# Reshaping a helical minibinder against YgiN

A methionine sits amid a helical patch on the quinol monooxygenase YgiN from Bacteroidota, offering a flexible, nonpolar side chain in a site that also carries lysines and acidic residues. An 82-residue minibinder is modelled against this patch, with two helices lying across it. All structures and binding effects here are computed rather than measured, with each outcome reflecting how a structure predictor judges the interface.

Target sequence: MQSTNNISLTAEIKILPGFEKEVLASAEMVWIATRKEIGCEAFLFNMKKEEPHVIVFFEVFKSQADFDAHVGFDHTVTFINFLKGKVVGDGPSLTFLNQYKD

Starting binder: MRFRRRRSRRLQEAVTEAFDEIVRLFVSVEDELEEQPEGREELEEILDRLFEVEDEEELEEVVEAFRRALERVLRRARRARR

Modelled complex:
Amino acid sequence: MQSTNNISLTAEIKILPGFEKEVLASAEMVWIATRKEIGCEAFLFNMKKEEPHVIVFFEVFKSQADFDAHVGFDHTVTFINFLKGKVVGDGPSLTFLNQYKD
Amino acid sequence: MRFRRRRSRRLQEAVTEAFDEIVRLFVSVEDELEEQPEGREELEEILDRLFEVEDEEELEEVVEAFRRALERVLRRARRARR
Repeated sequence: MQSTNNISLTAEIKILPGFEKEVLASAEMVWIATRKEIGCEAFLFNMKKEEPHVIVFFEVFKSQADFDAHVGFDHTVTFINFLKGKVVGDGPSLTFLNQYKD
Repeated sequence: MRFRRRRSRRLQEAVTEAFDEIVRLFVSVEDELEEQPEGREELEEILDRLFEVEDEEELEEVVEAFRRALERVLRRARRARR
């Protein structure tokens, strides 16, 4: 039974020209680390079909507290710092979601 | 909520710089890693240590371990002749 207390979101990362390989490698490293978090239920690493330079992480955490913990983990902070100057904006663009059915 | 600026700021800057180097090294052996799942796993385990270092000495040890593991990946790739 899925809980309506889960935190569901997408994180979109639009890679600037010339930074594709290093951003993708760093994203893989954070993906590996995040999937080990006790509070992480899903962390799916996708690329947009029509914009293959855009990463979309689909993320589900067990609770608000688990999401807040994720934001503060060293692997997350290191990743966000790495993205500066390599992706559009300051980093990931987040869209929070409500689960319609579980 | 006040940000602490002690040793952790200096360490975080060093970790960020080391992470840049680690990413470049990882990309440099990307093709070799596709054929070496054990090598990829080894590098990933060392990367986990990077996120847990408590000082610059530990950071240097992790970076050195990563470089040595990378060298093993390259040696295995050279042995796998075509």

At the start, binder F19, V23, F26 and L47 surround that methionine, target M29. Binder D20, R40 and D48 form salt bridges with target K86, E28 and K36, respectively. Each mutant is made from the current lead, the best design so far, and compared with it.

## 1. D20N

The D20N mutant is expected to be a weaker binder than the starting design, which remains the lead. On helix 1, binder D20 rests against target F82 and pairs with target K86. Asparagine keeps the F82 contact but loses the salt bridge. Since the two side chains are nearly the same size, the missing charge is the likely cost.

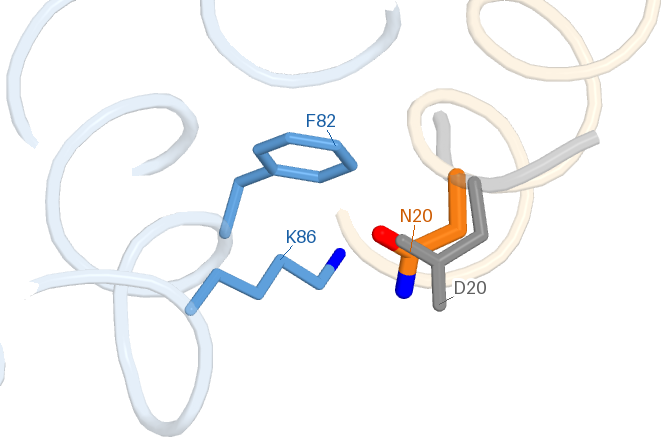
D20N beside target F82 and K86, with the old side chain in gray, the new one in orange and target residues in blue. Throughout, dashed lines are the polar contacts of just the one model drawn; some don't hold up in repeat predictions, and the text doesn't count them.

## 2. R10A + D31E

Predicted binding is about the same with R10A + D31E, and neither swap is kept. Both positions lie on binder helix 1 and make no lasting contact with the target before or after, which probably explains the tolerance.

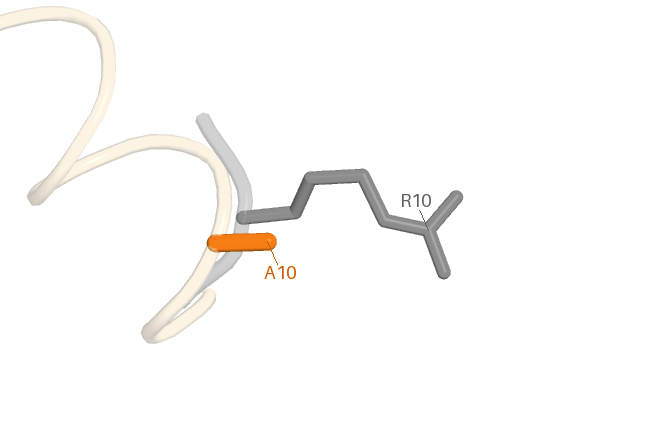
R10A, with no target residue near enough to be drawn.

## 3. T16D

With T16D, the design is expected to be a much stronger binder, and it becomes the current lead. Binder T16, on helix 1, only grazes target N81, whereas aspartate settles against it and forms a hydrogen bond. A carboxylate is a good acceptor for an asparagine amide, so the swap plausibly turns a marginal contact into a polar anchor.

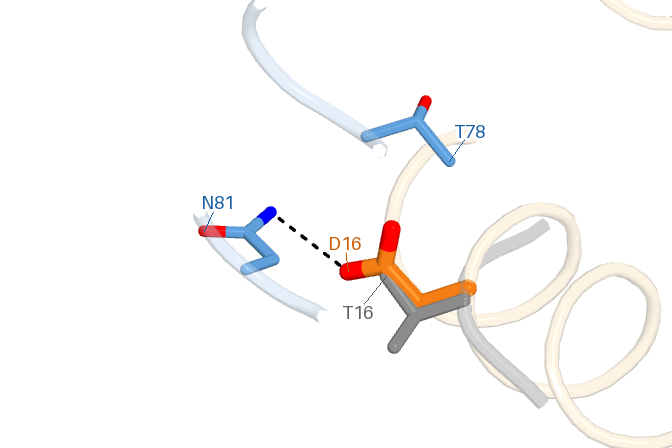
T16D with target T78 and N81.

## 4. Q12H

Q12H is expected to give a weaker binder and is dropped. In the current lead, Q12 on binder helix 1 hydrogen-bonds to target T78. Histidine gives up that bond and leans on target V77.

Other contacts shift too. Binder D16 gains a hydrogen bond to target T78 but loses its packing against N81, while binder I22 and F51 pick up target M29 and D74, respectively. These additions apparently do not repay the disturbance around positions 12 and 16.

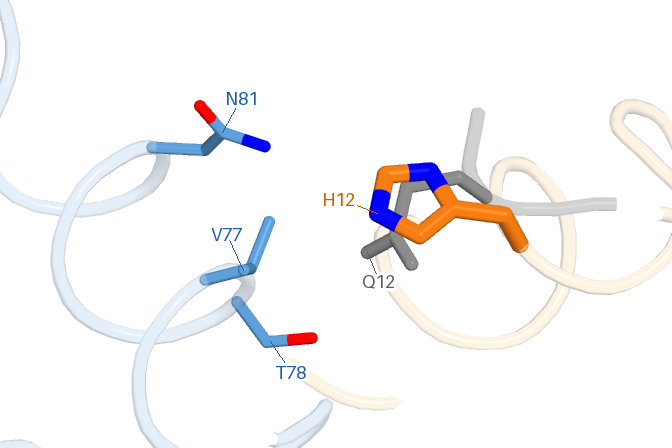
Q12H with target V77, T78 and N81.

## 5. V15S

A weaker binder is the prediction for V15S, so valine stays. Binder V15, on helix 1, just brushes target T78, and serine makes no consistent target contact. Elsewhere, binder D48 gains packing against target K36. These small changes hardly explain the result, though serine may cost some nonpolar cover at the interface edge.

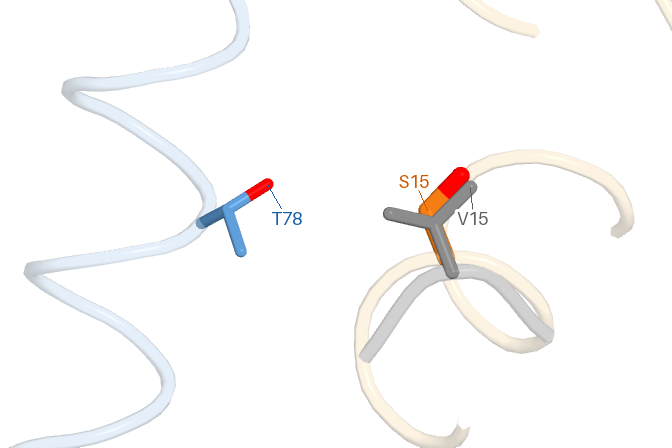
V15S near target T78.

## 6. R7H

The R7H mutant is expected to bind more weakly, and the lead is unchanged. From a binder loop, R7 lies against target D74 and forms a salt bridge with it. Histidine still touches D74 and hydrogen-bonds to it, and binder F51 also reaches that residue. Histidine is mostly uncharged at neutral pH, however, so its hydrogen bond is probably a poor substitute for the ion pair.

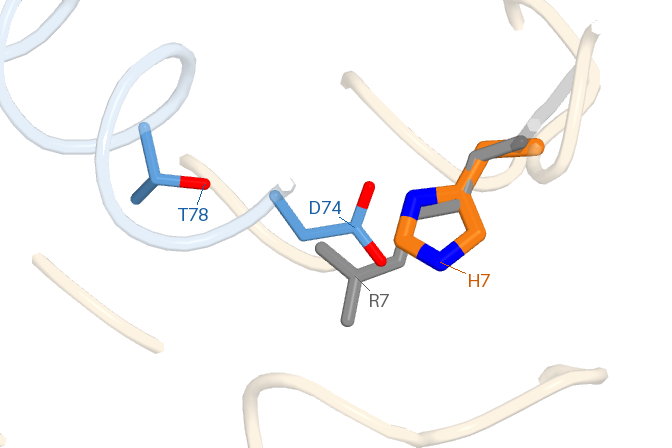
R7H with target D74 and T78.

## 7. F19V

F19V is expected to make a far weaker binder and is discarded. The ring of binder F19 projects from helix 1 to target S26, M29, T78 and F82, bridging two helical stretches of the site. With valine, the binder cannot be placed reliably, so there are no new contacts to read. A short, branched side chain presumably cannot fill the space the ring occupies.

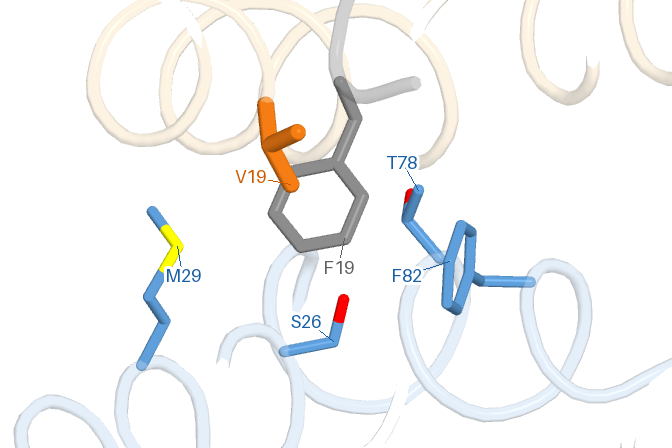
F19V among target S26, M29, T78 and F82.

## 8. F19Y + V27I

Together, F19Y + V27I leave expected binding essentially unchanged, and the pair is not carried forward. On binder helix 1, tyrosine keeps all the partners of F19 and adds a hydrogen bond to target S26. Further along, isoleucine extends the reach of position 27 from target K21 to E22 and A25 as well. Binder F51 also gains target D74.

Extra contacts thus need not improve a design. Set beside F19V, this mutant suggests that the aromatic ring is what matters at position 19, although tyrosine is not tested alone.

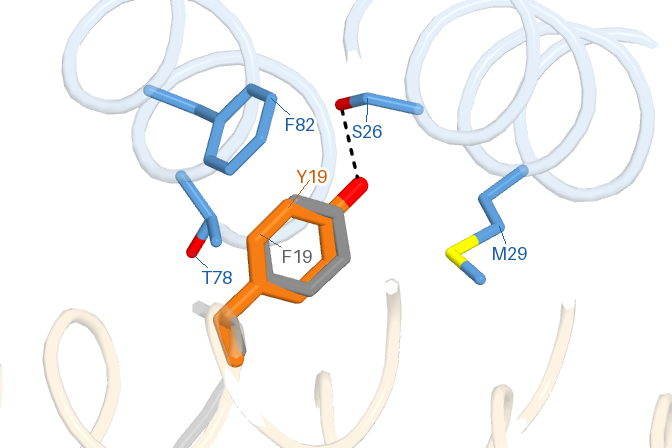
F19Y among target S26, M29, T78 and F82.

## 9. D20E

The D20E mutant is expected to be a stronger binder and takes over as the current lead, with T16D retained. In the preceding lead, binder D20 touches target F82 but no longer makes its original salt bridge to target K86. Glutamate, one methylene longer, restores the bridge and keeps the F82 contact.

It also comes close to the like charge of target E22, but the attraction seems to outweigh this. Together with D20N, the result points to a need for a negative charge that can reach the lysine.

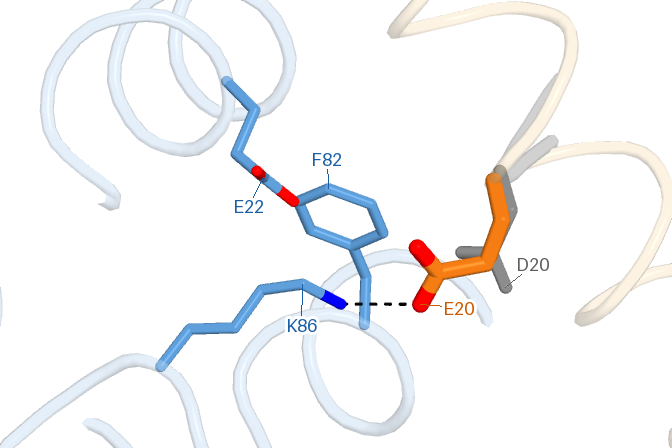
D20E with target E22, F82 and K86.

## 10. E44L + L47M

E44L + L47M is expected to yield a stronger binder, and both helix 2 swaps join the current lead. Binder E44 touches target I32 while sitting near another acid, target E28. Leucine removes that pairing of like charges and contacts both M29 and I32 on the target. At binder position 47, methionine meets target M29 as leucine did.

The surrounding packing rearranges: target M29 gains binder F51 and loses binder V23 and F26, while binder V27 reaches target E22. Relief of repulsion and a better nonpolar fit are both plausible causes, and neither swap can be credited alone.

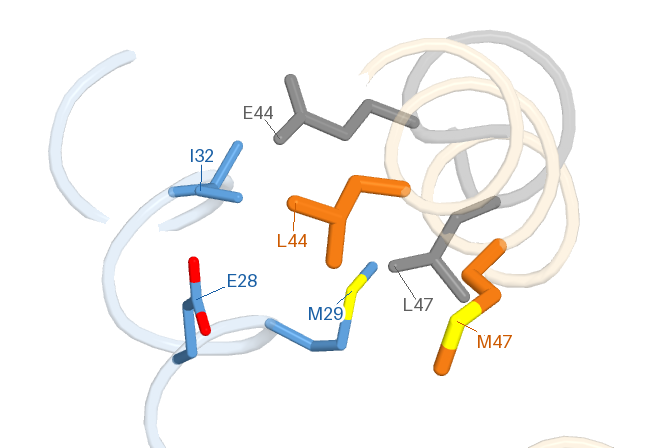
E44L + L47M with target E28, M29 and I32.

## 11. R4L

R4L makes no appreciable difference to predicted binding, so arginine is retained. The swap removes a salt bridge between the binder loop and target D74, and leucine finds no regular partner. Meanwhile, binder E30 forms a salt bridge with target K21. That may compensate, or R4 may simply matter less than binder R7, which pairs with the same aspartate.

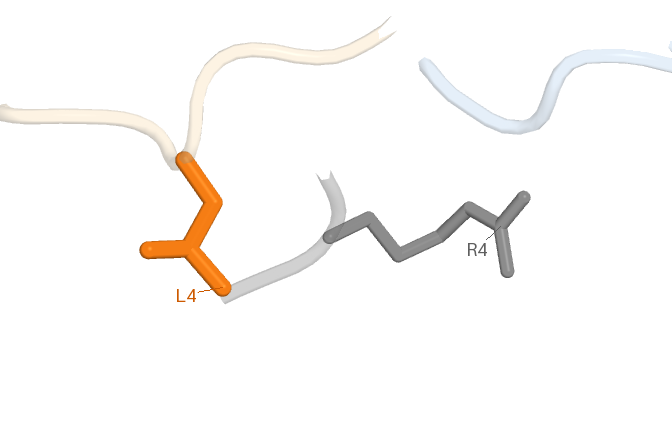
R4L, with the old binder laid onto the new pose and no target residue near enough to be drawn.

## 12. D16T

With D16T, the design is expected to be a weaker binder, and aspartate stays. Returning binder position 16 to threonine removes the hydrogen bond to target N81 and leaves only glancing contact with target T78 and N81. A new contact between binder E30 and target K21 does not make up for it. The reversal supports the reading of T16D, now in a different background.

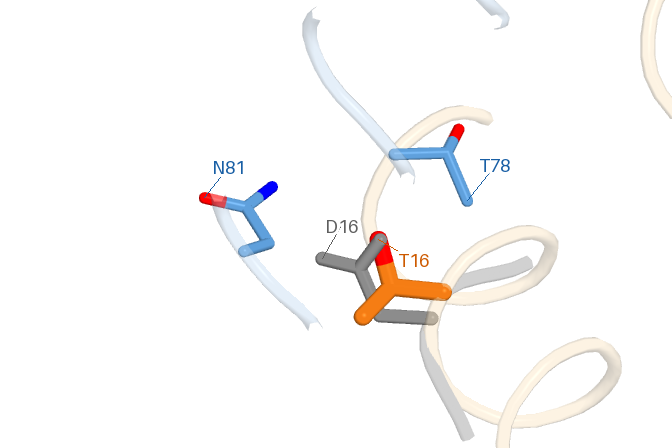
D16T with target T78 and N81.

## 13. L44K

The L44K mutant is expected to bind about as well as the current lead and is not adopted. Lysine keeps the contact with target M29, loses I32 and forms a salt bridge with target E28. Binder R40 loses its own bridge to E28, so that acid merely changes partners. Binder E30 also pairs with target K21.

Because leucine and lysine fare alike, any benefit at position 44 may owe more to removing the acid than to adding a nonpolar side chain.

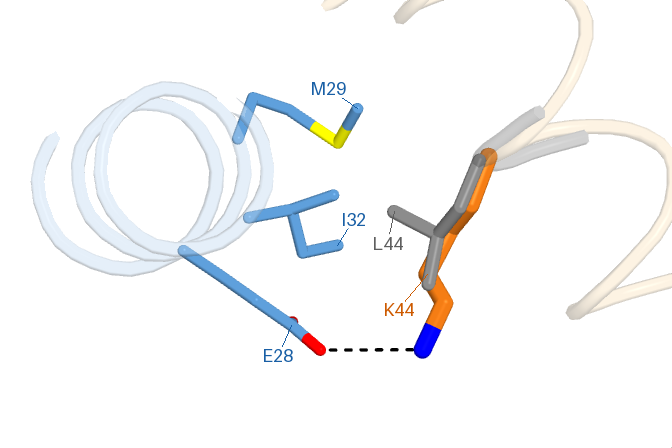
L44K with target E28, M29 and I32.

## 14. V23K + E30W

For V23K + E30W, the expectation is a much weaker binder, and the lead stands. On binder helix 1, V23 nestles against target E22 and F82, while E30 scarcely reaches target K21. The mutant has no dependable modelled placement. Forcing a long, charged side chain against F82 is a plausible cause, but the bulky tryptophan could also be responsible.

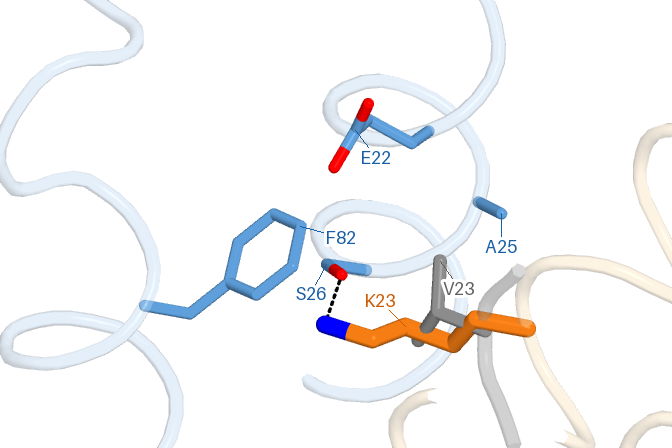
V23K with target E22, A25, S26 and F82.

## 15. E30Y + F51H

E30Y + F51H is expected to produce a weaker binder and is set aside. In the current lead, F51 on binder helix 2 spans target M29, A33, H75 and T78. The mutant docks differently, with H51 touching and hydrogen-bonding to target E28 instead. Binder position 30 leaves the fringe of target K21, and its tyrosine hydrogen-bonds to target E22 and lies against E22, F82 and K86.

Losing a nonpolar anchor may let the binder shift, though the tyrosine could equally favor the new arrangement.

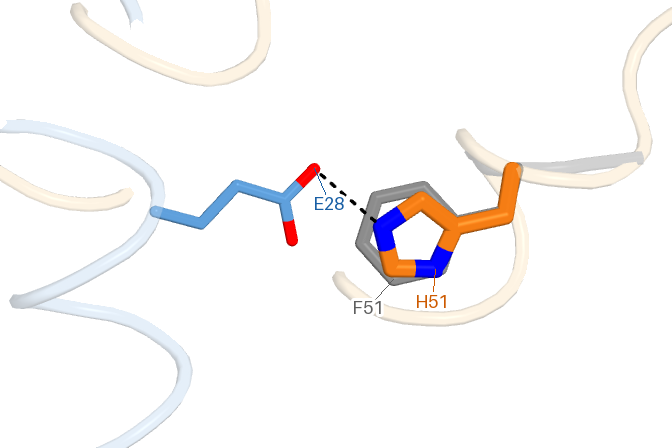
F51H with target E28, the old binder laid onto the new pose.

## 16. D48E

Expected binding holds level with D48E, and the swap is not kept. On binder helix 2, either acid forms a salt bridge with target K36. Glutamate adds packing against that lysine, and binder E30 pairs with target K21. Aspartate already reaches its partner here, which may be why extra length brings none of the benefit seen at position 20.

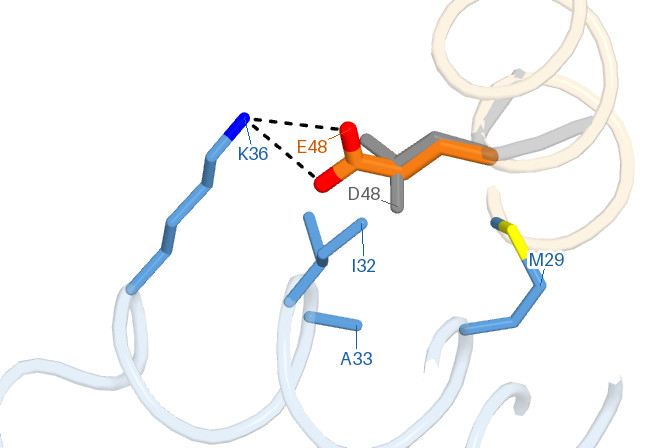
D48E with target M29, I32, A33 and K36.

## The resulting design

The best design is the mutant from trial 10, carrying T16D + D20E + E44L + L47M. It is expected to be a much stronger binder than the start, and its interface is predicted with confidence.

Final binder: MRFRRRRSRRLQEAVDEAFEEIVRLFVSVEDELEEQPEGREELLEIMDRLFEVEDEEELEEVVEAFRRALERVLRRARRARR

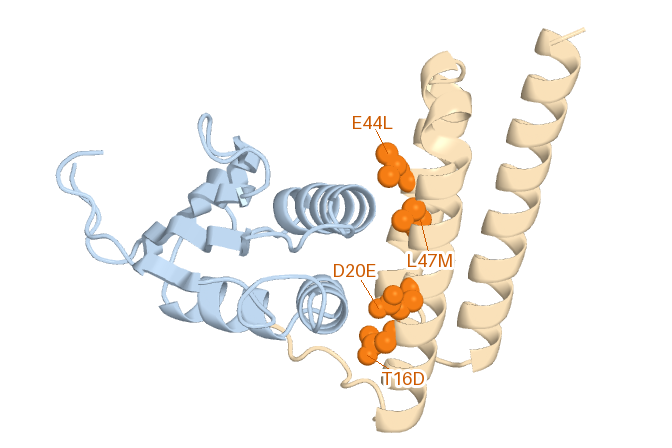
The whole final complex, with the target in pale blue, the binder in pale orange and the side chains that differ from the start as orange spheres.

## What this target wants

The predictions favor a nonpolar center built on two aromatic side chains. Binder F19 covers target S26, T78 and F82, while binder F51 covers target M29, A33, H75 and T78. Around them, binder V23 meets target F82, and binder L44 and M47 meet target M29. Position 44 also accepts lysine, and an acid there, beside target E28, is probably best avoided.

At the rim, they favor polar side chains of suitable charge and reach: aspartate at binder position 16 for target N81, glutamate at 20 for target K86, glutamine at 12 for target T78, and arginine at 7 for target D74. Either acid serves at 48, opposite target K36.

They disfavor shrinking binder F19 to valine, neutralizing position 20, placing serine at 15, and putting histidine at 7 or 12. Lysine at 23, histidine at 51 and large aromatics at 30 also look risky, although that evidence comes only from paired swaps.